Designing a minibinder against a RimJ/RimL family acetyltransferase

Covering a protein surface means displacing its water, which suits oily groups but is costly for polar ones left without a partner. Both kinds lie close together at this largely helical site on a RimJ/RimL family protein N-acetyltransferase from Microbacteriaceae, and a 65-residue minibinder has to accommodate the mixture. All structures and outcomes here are computed predictions, untested by experiment.

Target sequence: MTVSTARLSLAKLSVVDFDAMWSIHADPLTNEFNPAGPLTDRAKAQRQFGEWLGHWHEHGFGYWTVRDADGIVGFTGIRFSTWNERTVLNLSYRYTPSAWGKGYATEGATAAVELWRAEHSEHPIIAYTTPGNIGSQKTALAVGLERRSDLDRVTGEALGDDIVFALGW

Starting binder: SVEDKLKKRYEEVNKLLNPEEQKKLKKLYKGFRKKPGFSDEELALIFEGFLARLLDYIEEKEKEK

The two are predicted to dock like this:
């Protein structure tokens, strides 16, 4: 399944996308506000990628590989998850640093919210991040998610607790 | 081959499961082998990820005993 936006192609995840996924998630720049740190262990990266592929296999949708005119720039989409024992759609977006500042995260996440609204709105959609990650927060707000401090999760991490944005809770 | 690797892993994990869990794993294993639109390499990654989660679950249950 491929979705097109004004500037982006959002395509079903494929095994040939693994090196790009790992490179983007291992980059220190994309992990500045990630308490877990860079995904440098290949075995952990393969497991995470397999979970993303497994979501596609089971449900027929999941995180997309995002391409612009020059190639793969990131990953975005929704997948089933659990928050406070409730089934939710988790909105995620992560892009290579060279693609930052172009509005791509908002453009891609808009398509993800449209998919949620059209096909999965019987469950809430959420995004969560840390207080210092202003870019992630701006993207969530720009695509219509609302700040829900009542859903925040205490983590005790140095970068702060998980702060939550949601629709349809 | 990828198929042989998947079968070996299936058999190894299956020995660690009770009968109810064995039925679930069998359905999952059969489903992976018949799902169009995924390469053998992709199916192997999906299956290994699932097996890793099952093994973690079994290990946690053993610690509770």
């Amino acid at each position: 399944m491929t979705v097109s936006t004004a500037r982006l192609s959002l395509a079903k995840l494929s095994v040939v996308d693994f090196d790009a996924m790992w490179s983007i998630h291992a980059d220190p720049l994309t992990n500045e506000f990630n308490p877990a740190g860079p995904l440098t262990d290949r075995a952990k990266a393969q497991r995470q990628f397999g979970e993303w592929l497994g979501h596609w296999h089971e449900h027929g949708f999941g995180y997309w590989t995002v391409r612009d005119a020059d190639g793969i720039v990131g990953f975005t989409g929704i997948r089933f998850s659990t928050w406070n024992e409730r089934t939710v759609l988790n909105l995620s977006y992560r892009y290579t640093p060279s693609a930052w500042g172009k509005g791509y995260a908002t453009e891609g996440a808009t398509a993800a919210v449209e998919l949620w609204r059209a096909e999965h709105s019987e469950h809430p959609i959420i995004a969560y991040t840390t207080p210092g990650n202003i870019g992630s927060q701006k993207t969530a707000l720009a695509v219509g998610l609302e700040r829900r401090s009542d859903l925040d999760r205490v983590t005790g991490e140095a970068l702060g607790d998980d702060i939550v944005f949601a629709l349809g809770w | 081959s990828v198929e042989d690797k998947l079968k070996k892993r299936y058999e190894e994990v299956n020995k660690l499961l009770n009968p109810e869990e064995q039925k679930k794993l069998k359905k999952l294993y059969k489903g992976f082998r018949k799902k169009p639109g995924f390469s053998d390499e992709e199916l192997a990654l999906i299956f290994e990820g699932f097996l890793a989660r099952l093994l973690d679950y079994i290990e946690e249950k053993e610690k509770e005993k």

Each mutant is made from the best design so far, called the incumbent, and compared with it. All substitutions are in the binder.

1. What happens when helix 3 takes I46K and A52L? The binder's Ile46 rests against the target's Leu53, Gly54 and His57, while Ala52 only grazes target Arg47. The mutant ranks far lower, and no reliable complex is predicted. Burying a lysine charge against a leucine is a plausible cause, though the two substitutions cannot be judged separately.

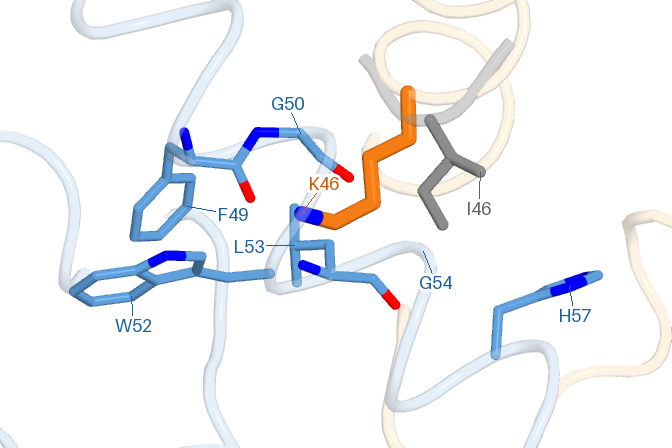
I46K is overlaid on the incumbent's pose near target Leu53, Gly54 and His57, with the old side chain gray, the new one orange and target residues blue. These views use one predicted model apiece and draw its polar contacts as dashes; a bond that most other predictions lack is treated as absent in the text.

2. How does K35L fare in the binder's loop? Lys35 lies against target His57 and hydrogen-bonds to its backbone. The substitution is predicted to be severely damaging, leaving the binder's placement uncertain. A leucine side chain cannot donate that hydrogen bond, which probably accounts for the loss.

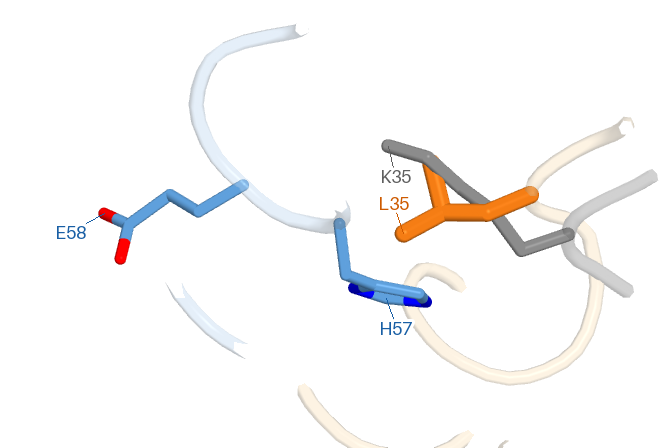
K35L is overlaid on the incumbent's pose beside target His57 and Glu58.

3. What do F32S and G37Q do to the same loop? Phe32 contacts target His57, and Gly37 brushes target Lys12. The result is a poorer predicted binder with no dependable pose. Serine removes an aromatic surface and glutamine restricts a flexible backbone, so either could be responsible.

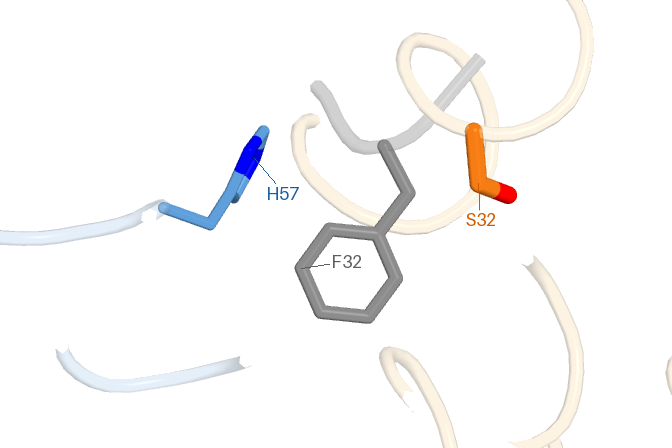
F32S is shown next to target His57.

4. How does the binder respond to F38P with R53K? Its Phe38 sits against the target's Lys12, Trp56 and His57, and its Arg53, in helix 3, forms a salt bridge with target Glu51. This mutant ranks lower and cannot be placed with confidence. Proline may both remove the ring's contacts and distort the loop, but its effect is not isolated here.

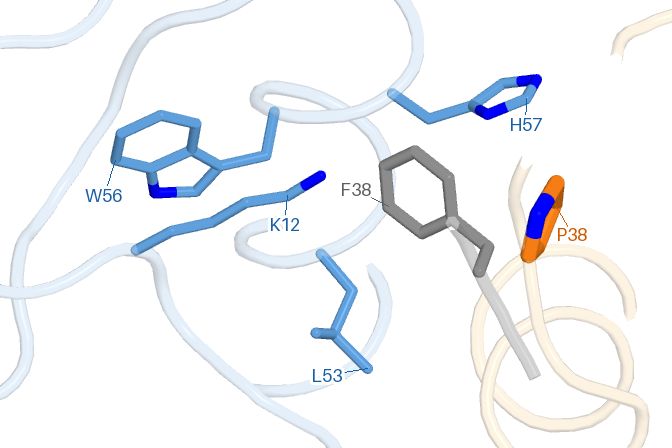
F38P is shown among target Lys12, Leu53, Trp56 and His57.

5. What comes of pairing F38L with E41M? These replace the same loop ring and a helix 3 glutamate that touches target Val15. The pair is predicted to be damaging, and no clear binding arrangement emerges. Leucine may be an inadequate stand-in for a flat ring, although the methionine could also contribute.

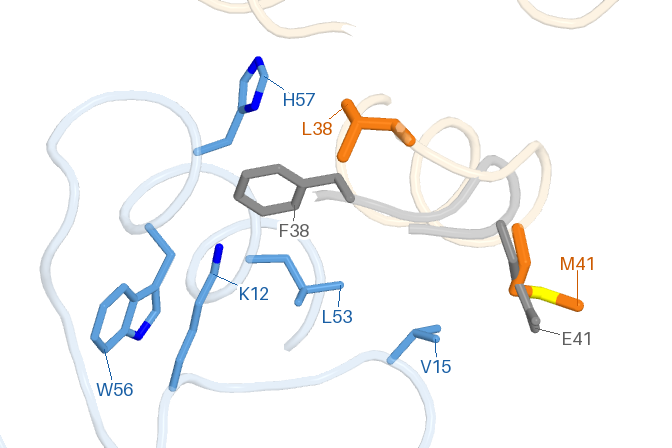
F38L and E41M appear with target Lys12, Val15, Trp56 and His57.

6. What is the effect of E41D alone? It keeps the charge of binder Glu41 while shortening the side chain that meets target Val15. The mutant ranks lower, with its pose unresolved. Glutamate's extra methylene may be needed to reach the valine, and aspartate is also generally less suited to helices.

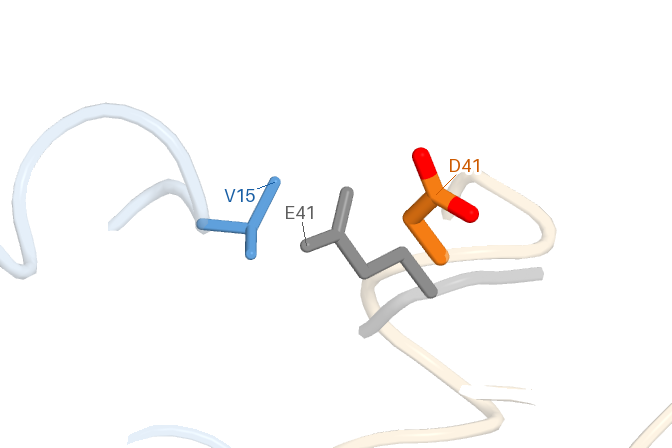
E41D is shown beside target Val15.

7. How do K35L and F38H behave together? Both original loop residues contact target His57, and Phe38 also meets target Lys12 and Trp56. The mutant is a poorer predicted binder and has no reliable placement. It gives up the lysine's hydrogen-bond donor and makes the ring more polar. Why it falls less far than K35L alone is not evident from the contacts.

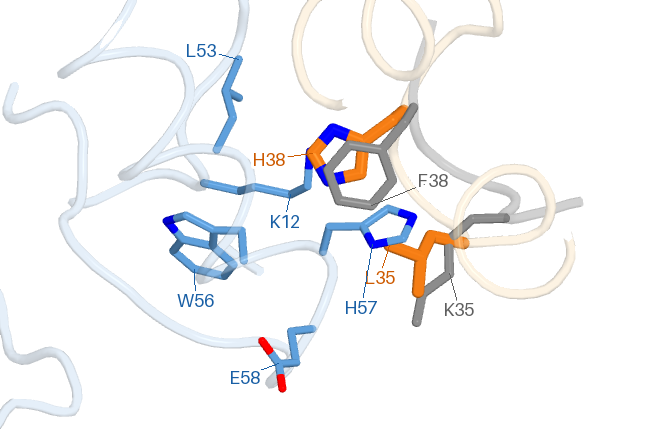
K35L and F38H are overlaid on the incumbent's pose near target Lys12, Trp56 and His57.

8. What does L43Q change? Leu43, in the binder's helix 3, makes only glancing contact with target His57. The substitution is predicted to be damaging, and the complex becomes uncertain. So slight a contact hardly explains this; the leucine may instead help support the binder's own fold.

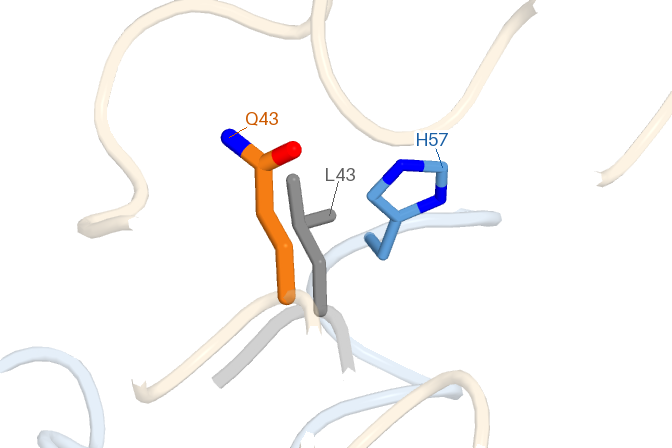
L43Q is shown near target His57.

9. What follows from F50R? Phe50, also in helix 3, has no consistent contact with the target. This mutant ranks far higher and becomes the incumbent. Arg50 hydrogen-bonds to target His57 and to the backbone of target Gly54, while the backbone of binder Arg33 gains a hydrogen bond to His57. The long, polar arginine probably secures the interface by satisfying groups that phenylalanine could not.

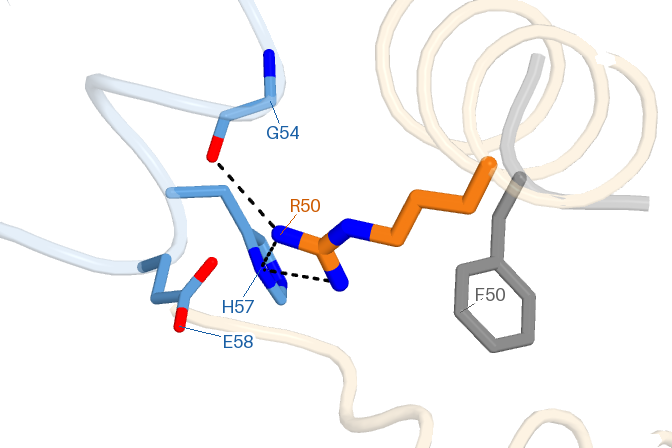
F50R is shown with target Gly54, His57 and Glu58.

10. With Arg50 in place, how does R53K fare alone? Binder Arg53 forms a salt bridge with target Glu51 but also lies near the like charge of target Arg79. The substitution is predicted to be tolerated, ranking about level, and the incumbent stays. Lys53 makes no lasting target contact, so the loss of an attraction may be offset by relief from a repulsion. This also points toward proline as the trouble in mutant 4, although the background differs.

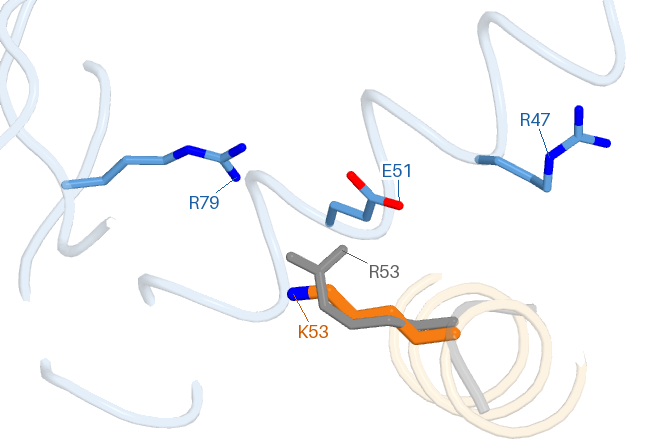
R53K is shown with target Arg47, Glu51 and Arg79.

11. What happens when the loop receives F38L and S39F? Phe38 nestles against target Lys12, Trp56 and His57, whereas Ser39 scarcely reaches target Val15. The mutant is a much poorer predicted binder, without a trustworthy pose. Loss of the ring at binder position 38 is again a suspect, but the added bulk next door could also disturb the loop.

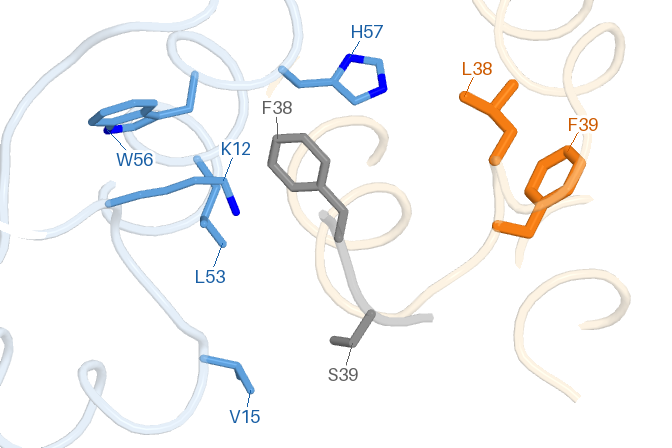
F38L and S39F are overlaid on the incumbent's pose near target Lys12, Val15, Trp56 and His57.

12. What do A44I and E62R do in helix 3? Neither Ala44 nor Glu62 is in steady contact with the target. The mutant ranks higher, and both substitutions join F50R in the incumbent. The new residues make no steady target contact either, so contacts do not explain the gain. An effect on the binder's internal packing or overall charge is possible, and neither substitution can be credited alone.

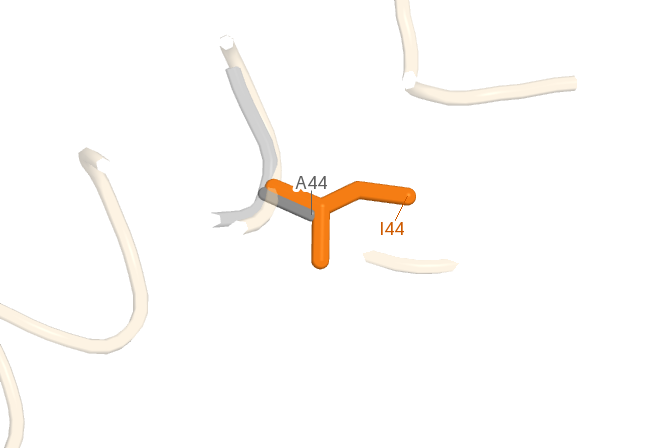
A44I is shown with no target residue close enough to draw.

13. How does L45H affect the interface? Leu45, in the binder's helix 3, leans on target Leu53. The mutant ranks far lower and yields no convincing complex. A polar imidazole is probably a poor replacement in a contact between two aliphatic side chains.

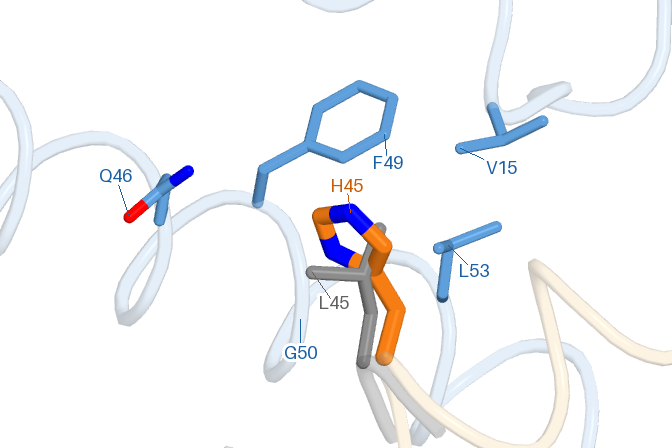
L45H is shown among target Val15, Gln46, Phe49 and Leu53.

14. What results from E42T with R53H in helix 3? Glu42 hydrogen-bonds to target Ser14 and the backbone of target Val15, and lies against both residues and target Leu53. Binder Arg53 now shows only its closeness to target Arg79. The pair is predicted to be severely damaging, with no well-defined pose. Short, uncharged threonine probably cannot reproduce the glutamate's hydrogen bonds, though the histidine may share the blame.

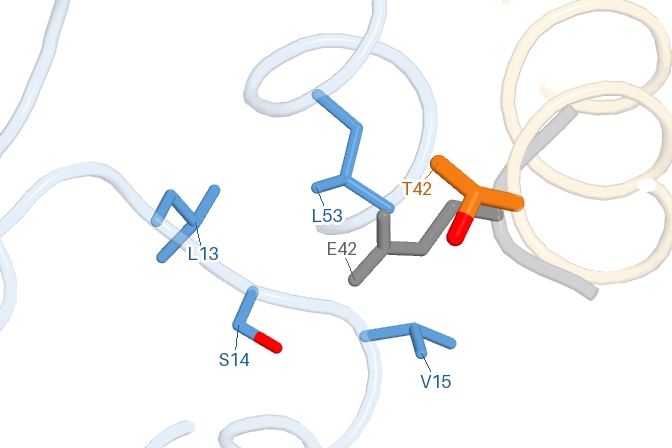
E42T is shown with target Leu13, Ser14, Val15 and Leu53.

15. How does L45Y compare with the incumbent? It puts an aromatic ring where binder Leu45 meets target Leu53. The mutant is a much poorer predicted binder. Tyr45 keeps the Leu53 contact and also reaches target Val15, Gln46 and Phe49, so wider contact need not mean a better fit. Together with L45H, this suggests that the position suits leucine's shape and nonpolar character more than a rigid ring bearing polar atoms.

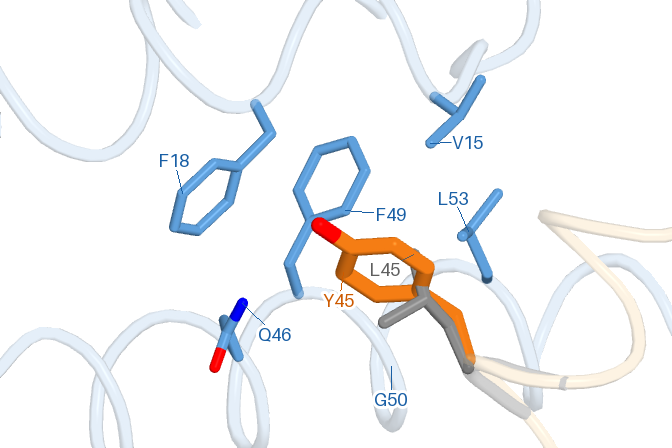
L45Y is shown among target Val15, Gln46, Phe49 and Leu53.

16. What does K35R do in the loop? Binder Lys35 touches target His57 and donates a hydrogen bond to its backbone. The ranking is essentially unchanged, so the incumbent keeps its lysine. Arg35 makes the same contacts. Set beside K35L, this suggests that a long, positively charged donor is what matters here.

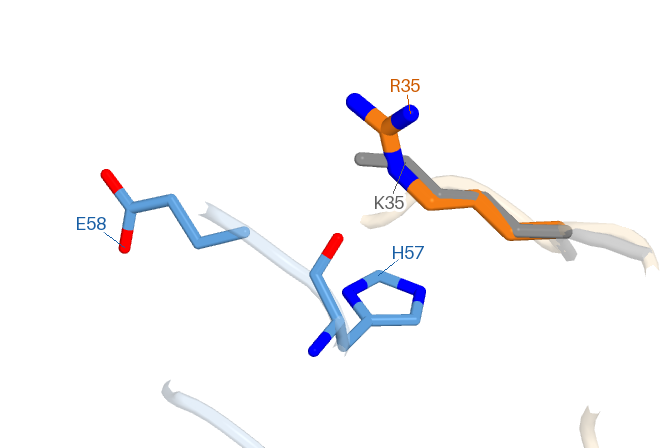
K35R is shown beside target His57 and Glu58.

17. What is the effect of G49A? Gly49, in the binder's helix 3, has no persistent target contact. The substitution is predicted to be advantageous and is carried forward. Ala49 settles against target Gly50 and Glu51. Its methyl group probably fills space over the target's glycine, and alanine may also steady the binder's helix.

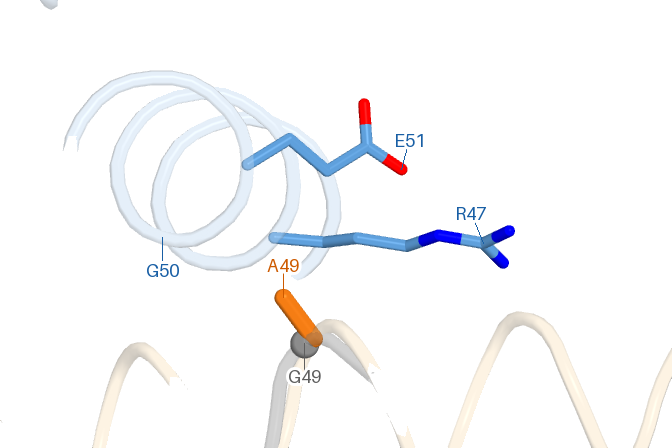
G49A is shown with target Arg47, Gly50 and Glu51.

18. How does the binder take to I46Y? Its Ile46 covers target Leu53, Gly54 and His57. The mutant ranks far lower. Tyr46 still touches Gly54 and His57 and hydrogen-bonds to target Glu58, but it leaves Leu53. Meanwhile, binder Arg50 trades its hydrogen bonds to Gly54 and His57 for a salt bridge with Glu58. The new polar contacts apparently do not repay the lost nonpolar contact and the redirected arginine.

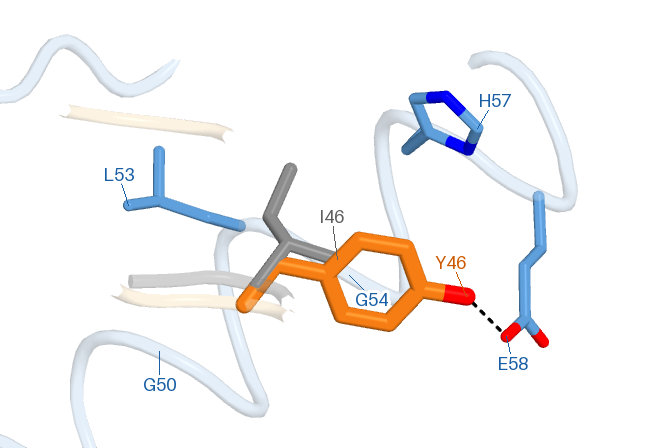
I46Y is shown with target Leu53, Gly54, His57 and Glu58.

The best design overall carries A44I, G49A, F50R and E62R. It ranks far higher than the start, and its interface is predicted with confidence.

Final binder: SVEDKLKKRYEEVNKLLNPEEQKKLKKLYKGFRKKPGFSDEELILIFEARLARLLDYIEEKRKEK

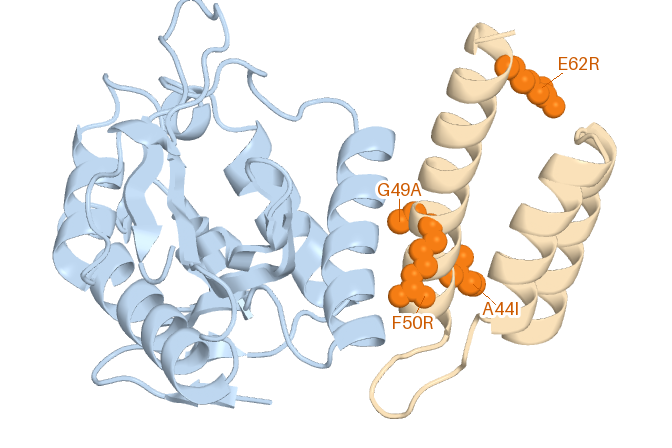
The whole final complex is shown with the target pale blue, the binder pale orange and the side chains that differ from the start as orange spheres.

The predictions favor a binder that covers target Leu53 with aliphatic side chains and forms hydrogen bonds on either side of it. Binder Leu45 and Ile46 supply the nonpolar center, with a small alanine at position 49 against target Gly50. On one side, binder Glu42 bonds to the target's Ser14 and the backbone of its Val15, and glutamate is preferred to aspartate at binder position 41. On the other, target His57 is met by the binder's Arg50, its Arg33 backbone and a lysine or arginine at position 35. Phenylalanine appears best kept at binder position 38, although it is never replaced alone.

At the edges of the final model, the binder's Gly37 backbone bonds to target Lys12, its Ala52 touches target Arg47, and its Asp56 forms a salt bridge with that arginine. The separate worth of these contacts is untested. Binder position 53 accepts either arginine or lysine.

The predictions disfavor histidine or tyrosine at binder position 45, tyrosine and probably a charge at 46, leucine at 35, glutamine at 43 and probably a shorter side chain at 42. They also suggest avoiding new contacts that draw binder Arg50 away from target Gly54 and His57.